Engineer: The target is a putative metallo-hydrolase from Clostridium sp., with this sequence: MKFIEQRKMAFGKMKRADHFLKEGDEFIFSGKKVEIIETPGHSRGSLSYYVDGLLFSGDVLFQNSVGRTDLPGGNMEELLYSIKEKLMKLPGETRVFPGHGPETTLAMEKAFNGYLR

The starting nanobody, numbered sequentially along its chain, is: QVQLQESGGGLEQPGGSLRLSCATSGVISSINVIGWYRQAPGKQRELVATFASNGRTEYADFVEGRFTISRDNAKNTVYLQMNGLRPEDTAVYYCHAIVRRRSDYGIDQYWGQGTQVTVSS

Predicted structure:
Amino acid sequence: MKFIEQRKMAFGKMKRADHFLKEGDEFIFSGKKVEIIETPGHSRGSLSYYVDGLLFSGDVLFQNSVGRTDLPGGNMEELLYSIKEKLMKLPGETRVFPGHGPETTLAMEKAFNGYLR
Amino acid sequence: QVQLQESGGGLEQPGGSLRLSCATSGVISSINVIGWYRQAPGKQRELVATFASNGRTEYADFVEGRFTISRDNAKNTVYLQMNGLRPEDTAVYYCHAIVRRRSDYGIDQYWGQGTQVTVSS
Repeated sequence: MKFIEQRKMAFGKMKRADHFLKEGDEFIFSGKKVEIIETPGHSRGSLSYYVDGLLFSGDVLFQNSVGRTDLPGGNMEELLYSIKEKLMKLPGETRVFPGHGPETTLAMEKAFNGYLR
Repeated sequence: QVQLQESGGGLEQPGGSLRLSCATSGVISSINVIGWYRQAPGKQRELVATFASNGRTEYADFVEGRFTISRDNAKNTVYLQMNGLRPEDTAVYYCHAIVRRRSDYGIDQYWGQGTQVTVSS
């Protein structure tokens, strides 16, 4: 519990500074390499972080939902591309920890998430 | 707690067929996603096929229509029918299950021990 929550908080802080981070950048957190994935559509600067089989999706992908796209910078087509063509290329057993709400996996969302059909 | 037992692996010739089975210790229809992964020597483990509780199936691109996943609820078993086998299909095949707990909505994942599939020229 504390391990996952601690990482969600750390990545949340990095998202607020995300104009300095880009896809392809890598850094070490707690001895693990963190891969940065640009996942625009909710906002132009939305990032997702992949480390050690864990995906921190922020406000991009949720259990049975996706990020809202009705604010300035939002674009549903772009958001779905980010999810389908980038996040869904990761292993299906990848655990997904959204910015809020319950955890899920990529395989679960591929099978059950109505926004991704 | 779900236990997974694979069977049906073995040695086959190119173009041959094998049927893998994964027996589960629980009610298979309560497993949200169950399926097959494989790991070849020197490679990362990769998805082969999945069967979701809503009946939806998914296949990796390399399957190219050669494999079929199916579920038998009465036997609590999922199958992978592998046709048109190629040497590059040589790998350990693992059964994998994902269950969302009703108590706290958490995710549990389970892996079998694996069954070897070898396709030789």

Analyst: All structures and outcomes here are computational predictions, not assay measurements.

Engineer: Do N to M at position 32 and V to R at position 33 make the nanobody hold the target more firmly?

Analyst: No, the predicted hold is far weaker. In the parent's CDR1, N32 rests against target M108 and F112, and V33 against A107 and M108. The variant has no reliable pose. Arginine's charge may suit this nonpolar helix face poorly, though either mutation could be responsible.

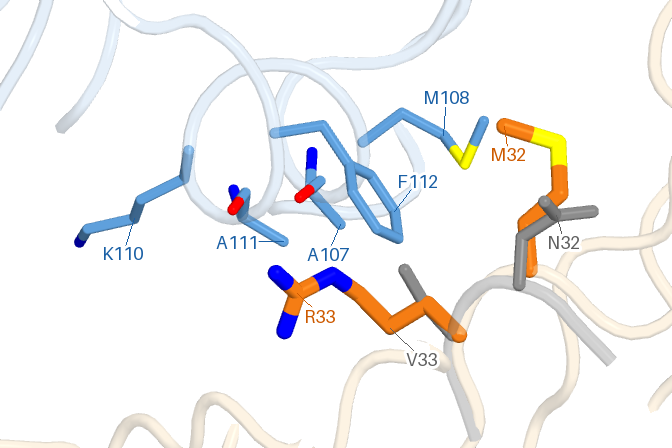
N to M at 32 and V to R at 33, overlaid on the parent's pose near A107, M108 and F112, with old side chains gray, new ones orange and target residues blue. Here and below, any dashes link polar atoms that lie close in one sampled model; some don't hold up in repeat predictions, and the text doesn't count them.

Engineer: Do I to L at position 98 and Y to F at position 105 weaken the interaction?

Analyst: Yes, the modelled interaction weakens sharply. In CDR3, L98 still meets target T105 and M108, while F105 keeps target P102 and adds a backbone hydrogen bond to Q63. Binder I107 trades target E103 for M108. These modest shifts don't explain the drop.

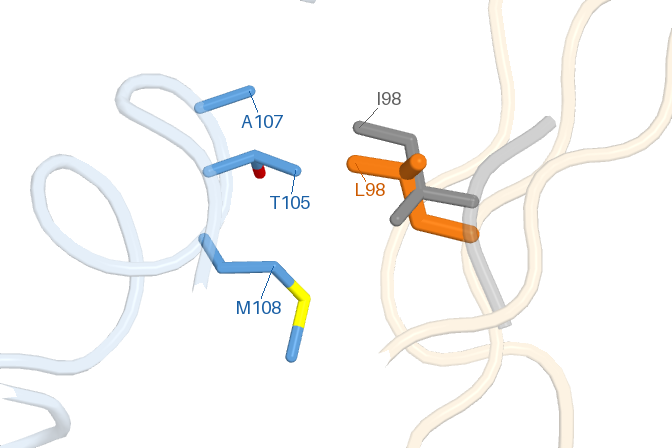
I to L at 98, beside target T105, A107 and M108.

Engineer: Would N to K at position 54 with I to L at position 107 be worth keeping?

Analyst: No, predicted binding declines steeply. N54 in CDR2 hydrogen-bonds to the target's A111 backbone and touches F112; I107 in CDR3 lies along target E103, T104 and T105. Longer lysine or differently branched leucine might disturb these fits, but no dependable pose shows which.

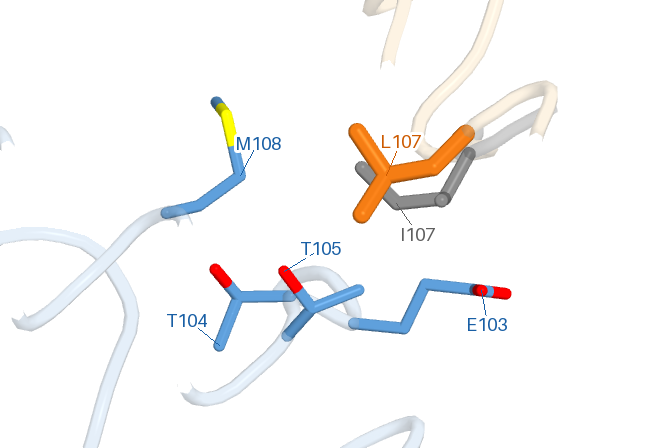
I to L at 107, beside target E103, T104, T105 and M108.

Engineer: Is the target held more firmly with S to G at position 103 and Y to G at position 105?

Analyst: No, about as firmly in the prediction, so the parent stays. Binder position 103 has no lasting contact either way. G105 only grazes target P102 and E103, where tyrosine leaned on P102, suggesting the ring is dispensable.

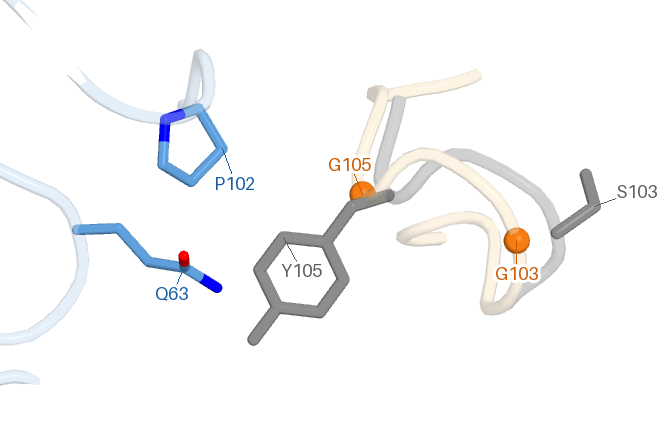
S to G at 103 and Y to G at 105, near target Q63 and P102.

Engineer: Does the interaction suffer with N to Y at position 32 and A to N at position 52?

Analyst: Yes, heavily, by the prediction. Binder N32 and CDR2's A52 both touch target F112. Enlarging both may crowd that ring, although the variant's placement is too uncertain to tell.

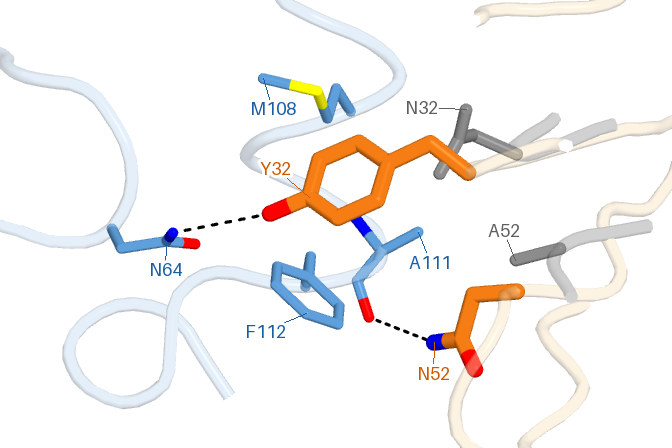
N to Y at 32 and A to N at 52, around target M108, A111 and F112.

Engineer: Are R to Y at position 100 and I to L at position 107 worth adopting?

Analyst: No, expected binding falls a long way, with no trustworthy pose. R100 in CDR3 touches target Q63 and hydrogen-bonds to T104 and the E103 backbone, a network tyrosine is unlikely to reproduce. But leucine again replaces I107 against that loop, so the blame is unresolved.

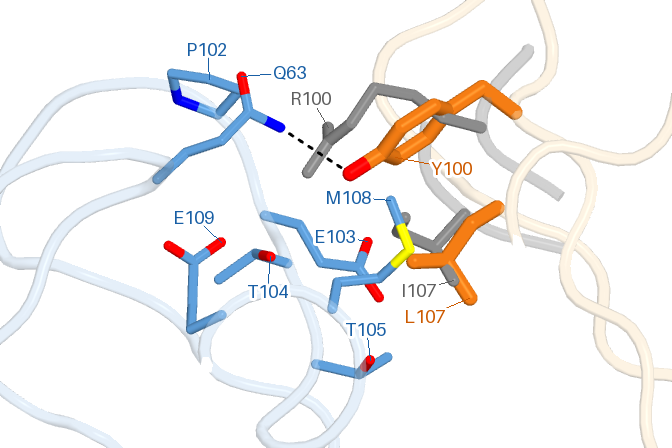
R to Y at 100 and I to L at 107, near target Q63, E103, T104 and T105.

Engineer: Do N to Y at position 32 and S to T at position 53 firm up the hold?

Analyst: No, the computed hold is much looser, and the pose unresolved. S53 in CDR2 only brushes target F112, whereas N32 sits against both M108 and F112. Tyrosine's bulk is the likelier culprit, though it isn't tested alone.

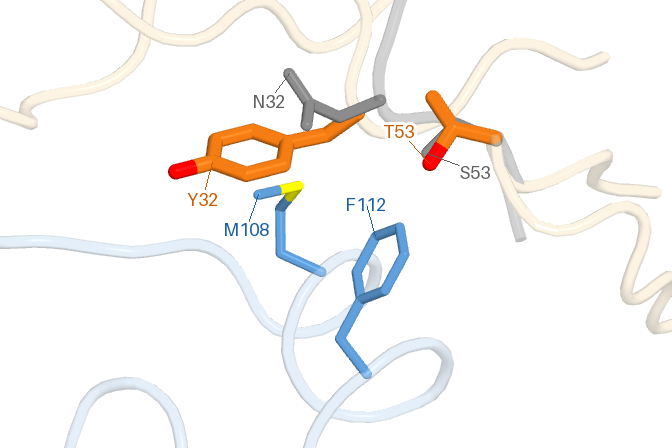
N to Y at 32 and S to T at 53, overlaid on the parent's pose near target M108 and F112.

Engineer: Do Y to Q at position 105 and I to Y at position 107 weaken the interaction?

Analyst: Yes, it is predicted to weaken. Q105 keeps target P102 and adds a backbone hydrogen bond to Q63. Y107 keeps target T104 but exchanges E103 and T105 for Q63 and M108. Binder R100 loses its hydrogen bonds, and N32 leaves target F112. The new ring may be displacing the arginine.

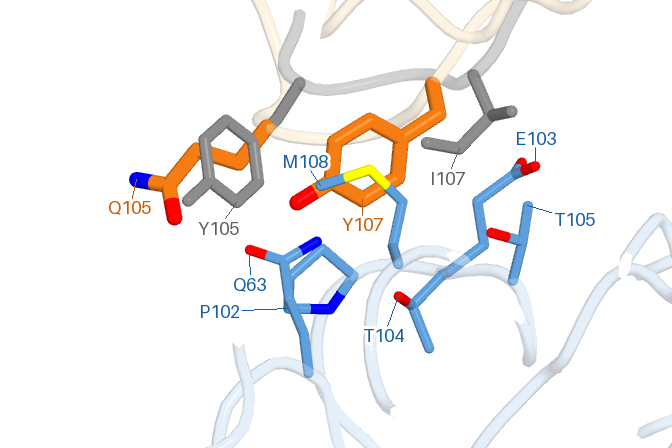
Y to Q at 105 and I to Y at 107, near target Q63, P102, T104 and M108.

Engineer: Would you keep S to F at position 53 with I to N at position 107?

Analyst: No, modelled binding drops greatly, and no clear pose emerges. Phenylalanine adds bulk where serine skimmed target F112, while polar asparagine gives up isoleucine's nonpolar surface against target E103 through T105. Either could hurt.

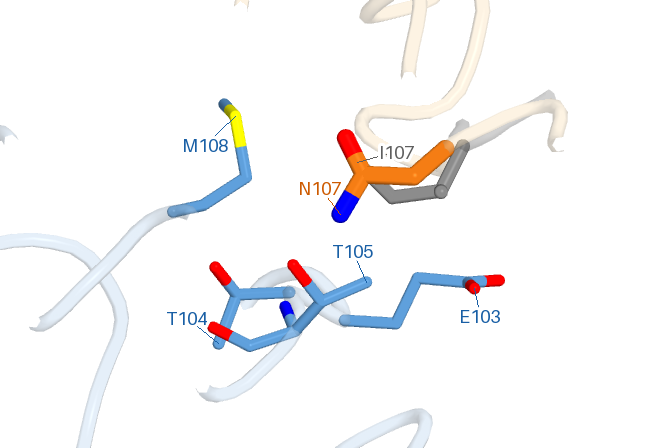
I to N at 107, overlaid on the parent's pose beside target E103, T104 and T105.

Engineer: Does the hold tighten with V to N at position 33 and R to K at position 56?

Analyst: No, it is predicted to loosen greatly, leaving no credible pose. Asparagine puts a polar amide where valine met target A107 and M108, plausibly a mismatch. R56 in CDR2 lies against target A111 and the like-charged R117, and lysine would retain any repulsion.

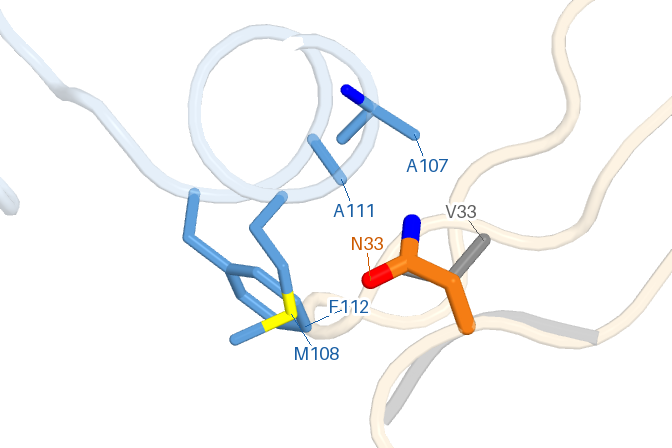
V to N at 33, overlaid on the parent's pose near target A107 and M108.

Engineer: Do V to I at position 33 and H to N at position 96 cost any binding?

Analyst: Yes, computed binding is weaker. I33 keeps target A107 and M108 and reaches F112, but N96 in CDR3 loses histidine's contact with target E93. Binder R100's hydrogen bonds also vanish, while Y105's backbone gains one to target Q63. The losses apparently outweigh the gains.

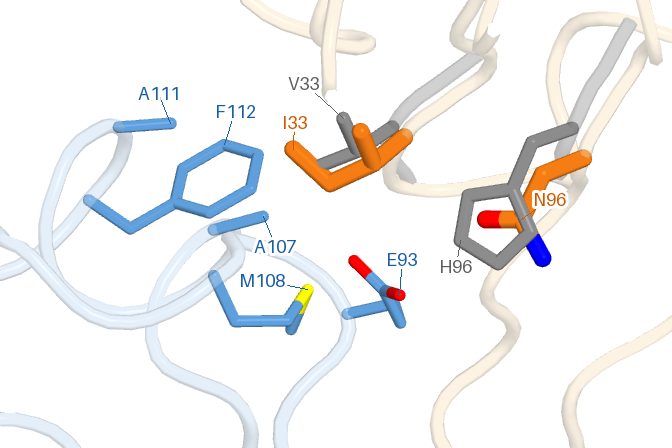
V to I at 33 and H to N at 96, near target E93, A107, M108 and F112.

Engineer: Are V to L at position 33 and Y to W at position 105 worth keeping?

Analyst: Yes, predicted binding improves, and this becomes the parent. L33 still meets target A107 and M108, while W105 only skims target P102 and E103. In the framework, R45 gains a salt bridge to target E93, and Y37 reaches G92. Binder N32 loses target F112, and N54 its hydrogen bond to A111. Leucine may reseat the nanobody favorably, but neither mutation is isolated.

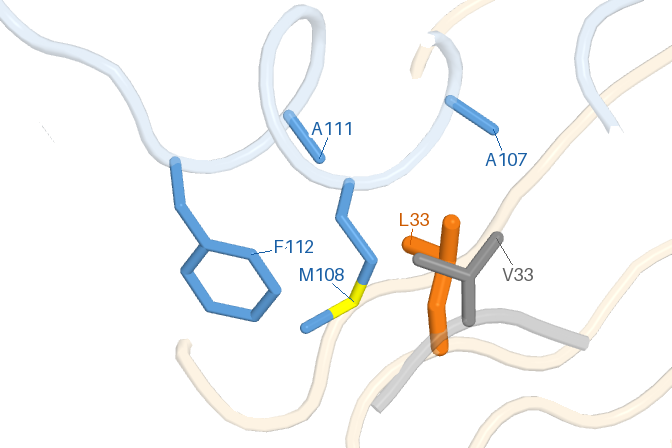
V to L at 33, beside target A107, M108, A111 and F112.

Engineer: Do L to F at position 33 and I to M at position 98 give a firmer hold?

Analyst: No, the expected hold is far weaker, with no settled pose. Both parent residues touch target M108, L33 alongside A107 and I98 alongside T105. A rigid ring and a longer chain may overfill that shared space.

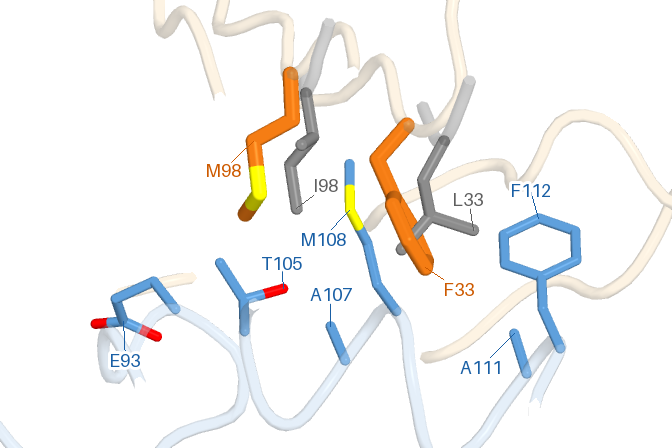
L to F at 33 and I to M at 98, around target T105, A107 and M108.

Engineer: Do Y to F at position 59 and I to V at position 98 weaken the interaction?

Analyst: No, the modelled interaction tightens, so both carry forward into the new parent. CDR2's position 59 only grazes target K110 either way. V98 keeps target M108 and releases T105. A shorter side chain might fit more easily, but the contacts don't establish which mutation helps.

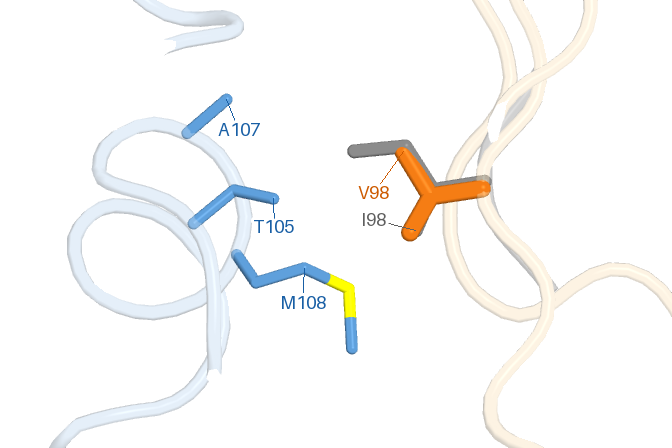
I to V at 98, beside target T105, A107 and M108.

Engineer: Would A to K at position 52 with R to F at position 56 be worth adopting?

Analyst: No, predicted binding declines sharply, and the pose is uncertain. Phenylalanine removes the like-charge pairing with target R117, but lysine puts a long, charged chain where alanine met target F112. Crowding there may outweigh any relief.

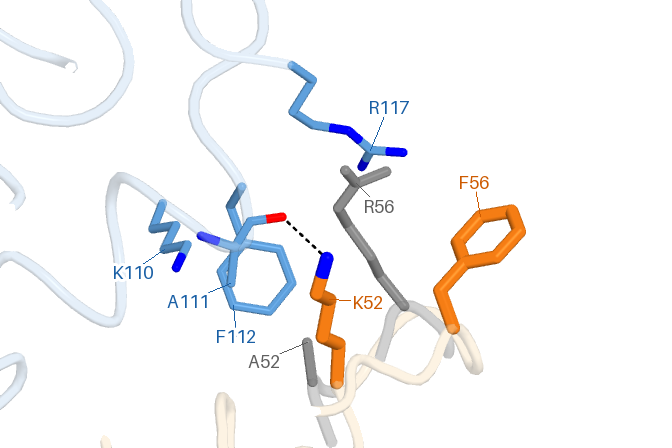
A to K at 52 and R to F at 56, near target A111, F112 and R117.

Engineer: Is the target bound more firmly with L to F at position 33 and W to H at position 105?

Analyst: No, much less firmly in the prediction, without a convincing pose. W105 hardly touches target P102 and E103, so suspicion falls on phenylalanine, which again may be too bulky against target A107 and M108.

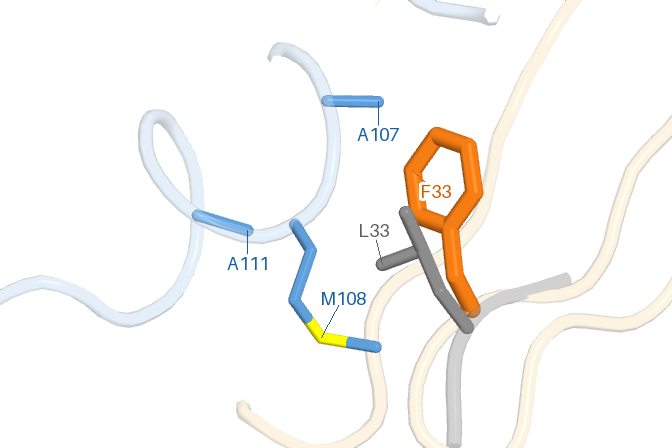
L to F at 33, beside target A107, M108 and A111.

Engineer: Which design comes out best overall?

Analyst: The one carrying L33, F59, V98 and W105, which has a confidently modelled interface and is predicted to bind better than the start: QVQLQESGGGLEQPGGSLRLSCATSGVISSINLIGWYRQAPGKQRELVATFASNGRTEFADFVEGRFTISRDNAKNTVYLQMNGLRPEDTAVYYCHAVVRRRSDWGIDQYWGQGTQVTVSS

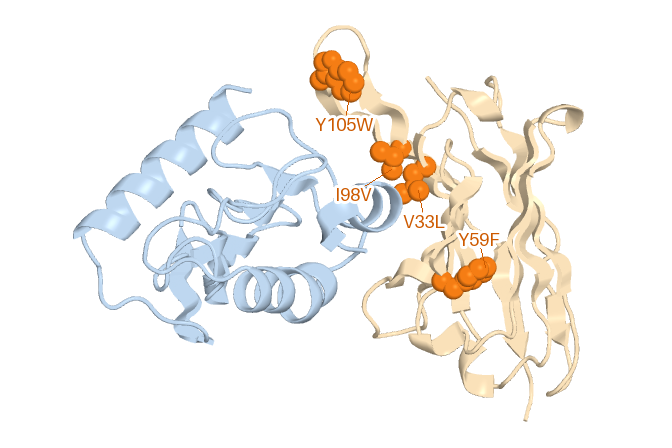
The whole final complex, with the target pale blue, the binder pale orange and side chains differing from the start as orange spheres.

Engineer: What does this target want from a binder?

Analyst: The predictions favor compact side chains on the target's A107, M108 and F112 helix face: aliphatic L33 and V98, small A52, and asparagines at 32 and 54. On the target's E103 and T104 loop, they favor hydrogen bonding from R100 and branched, nonpolar packing from I107. Target E93 draws a salt bridge from binder R45, backbone hydrogen bonds from Y37 and Q109, and packing from W111. Binder positions 103 and 105 seem peripheral.

The predictions disfavor charged, polar or aromatic residues at binder position 33, larger ones at 32 and 52, leucine or methionine at 98, and the replacements tried for I107. Because the mutations come in pairs, each of these preferences remains an inference.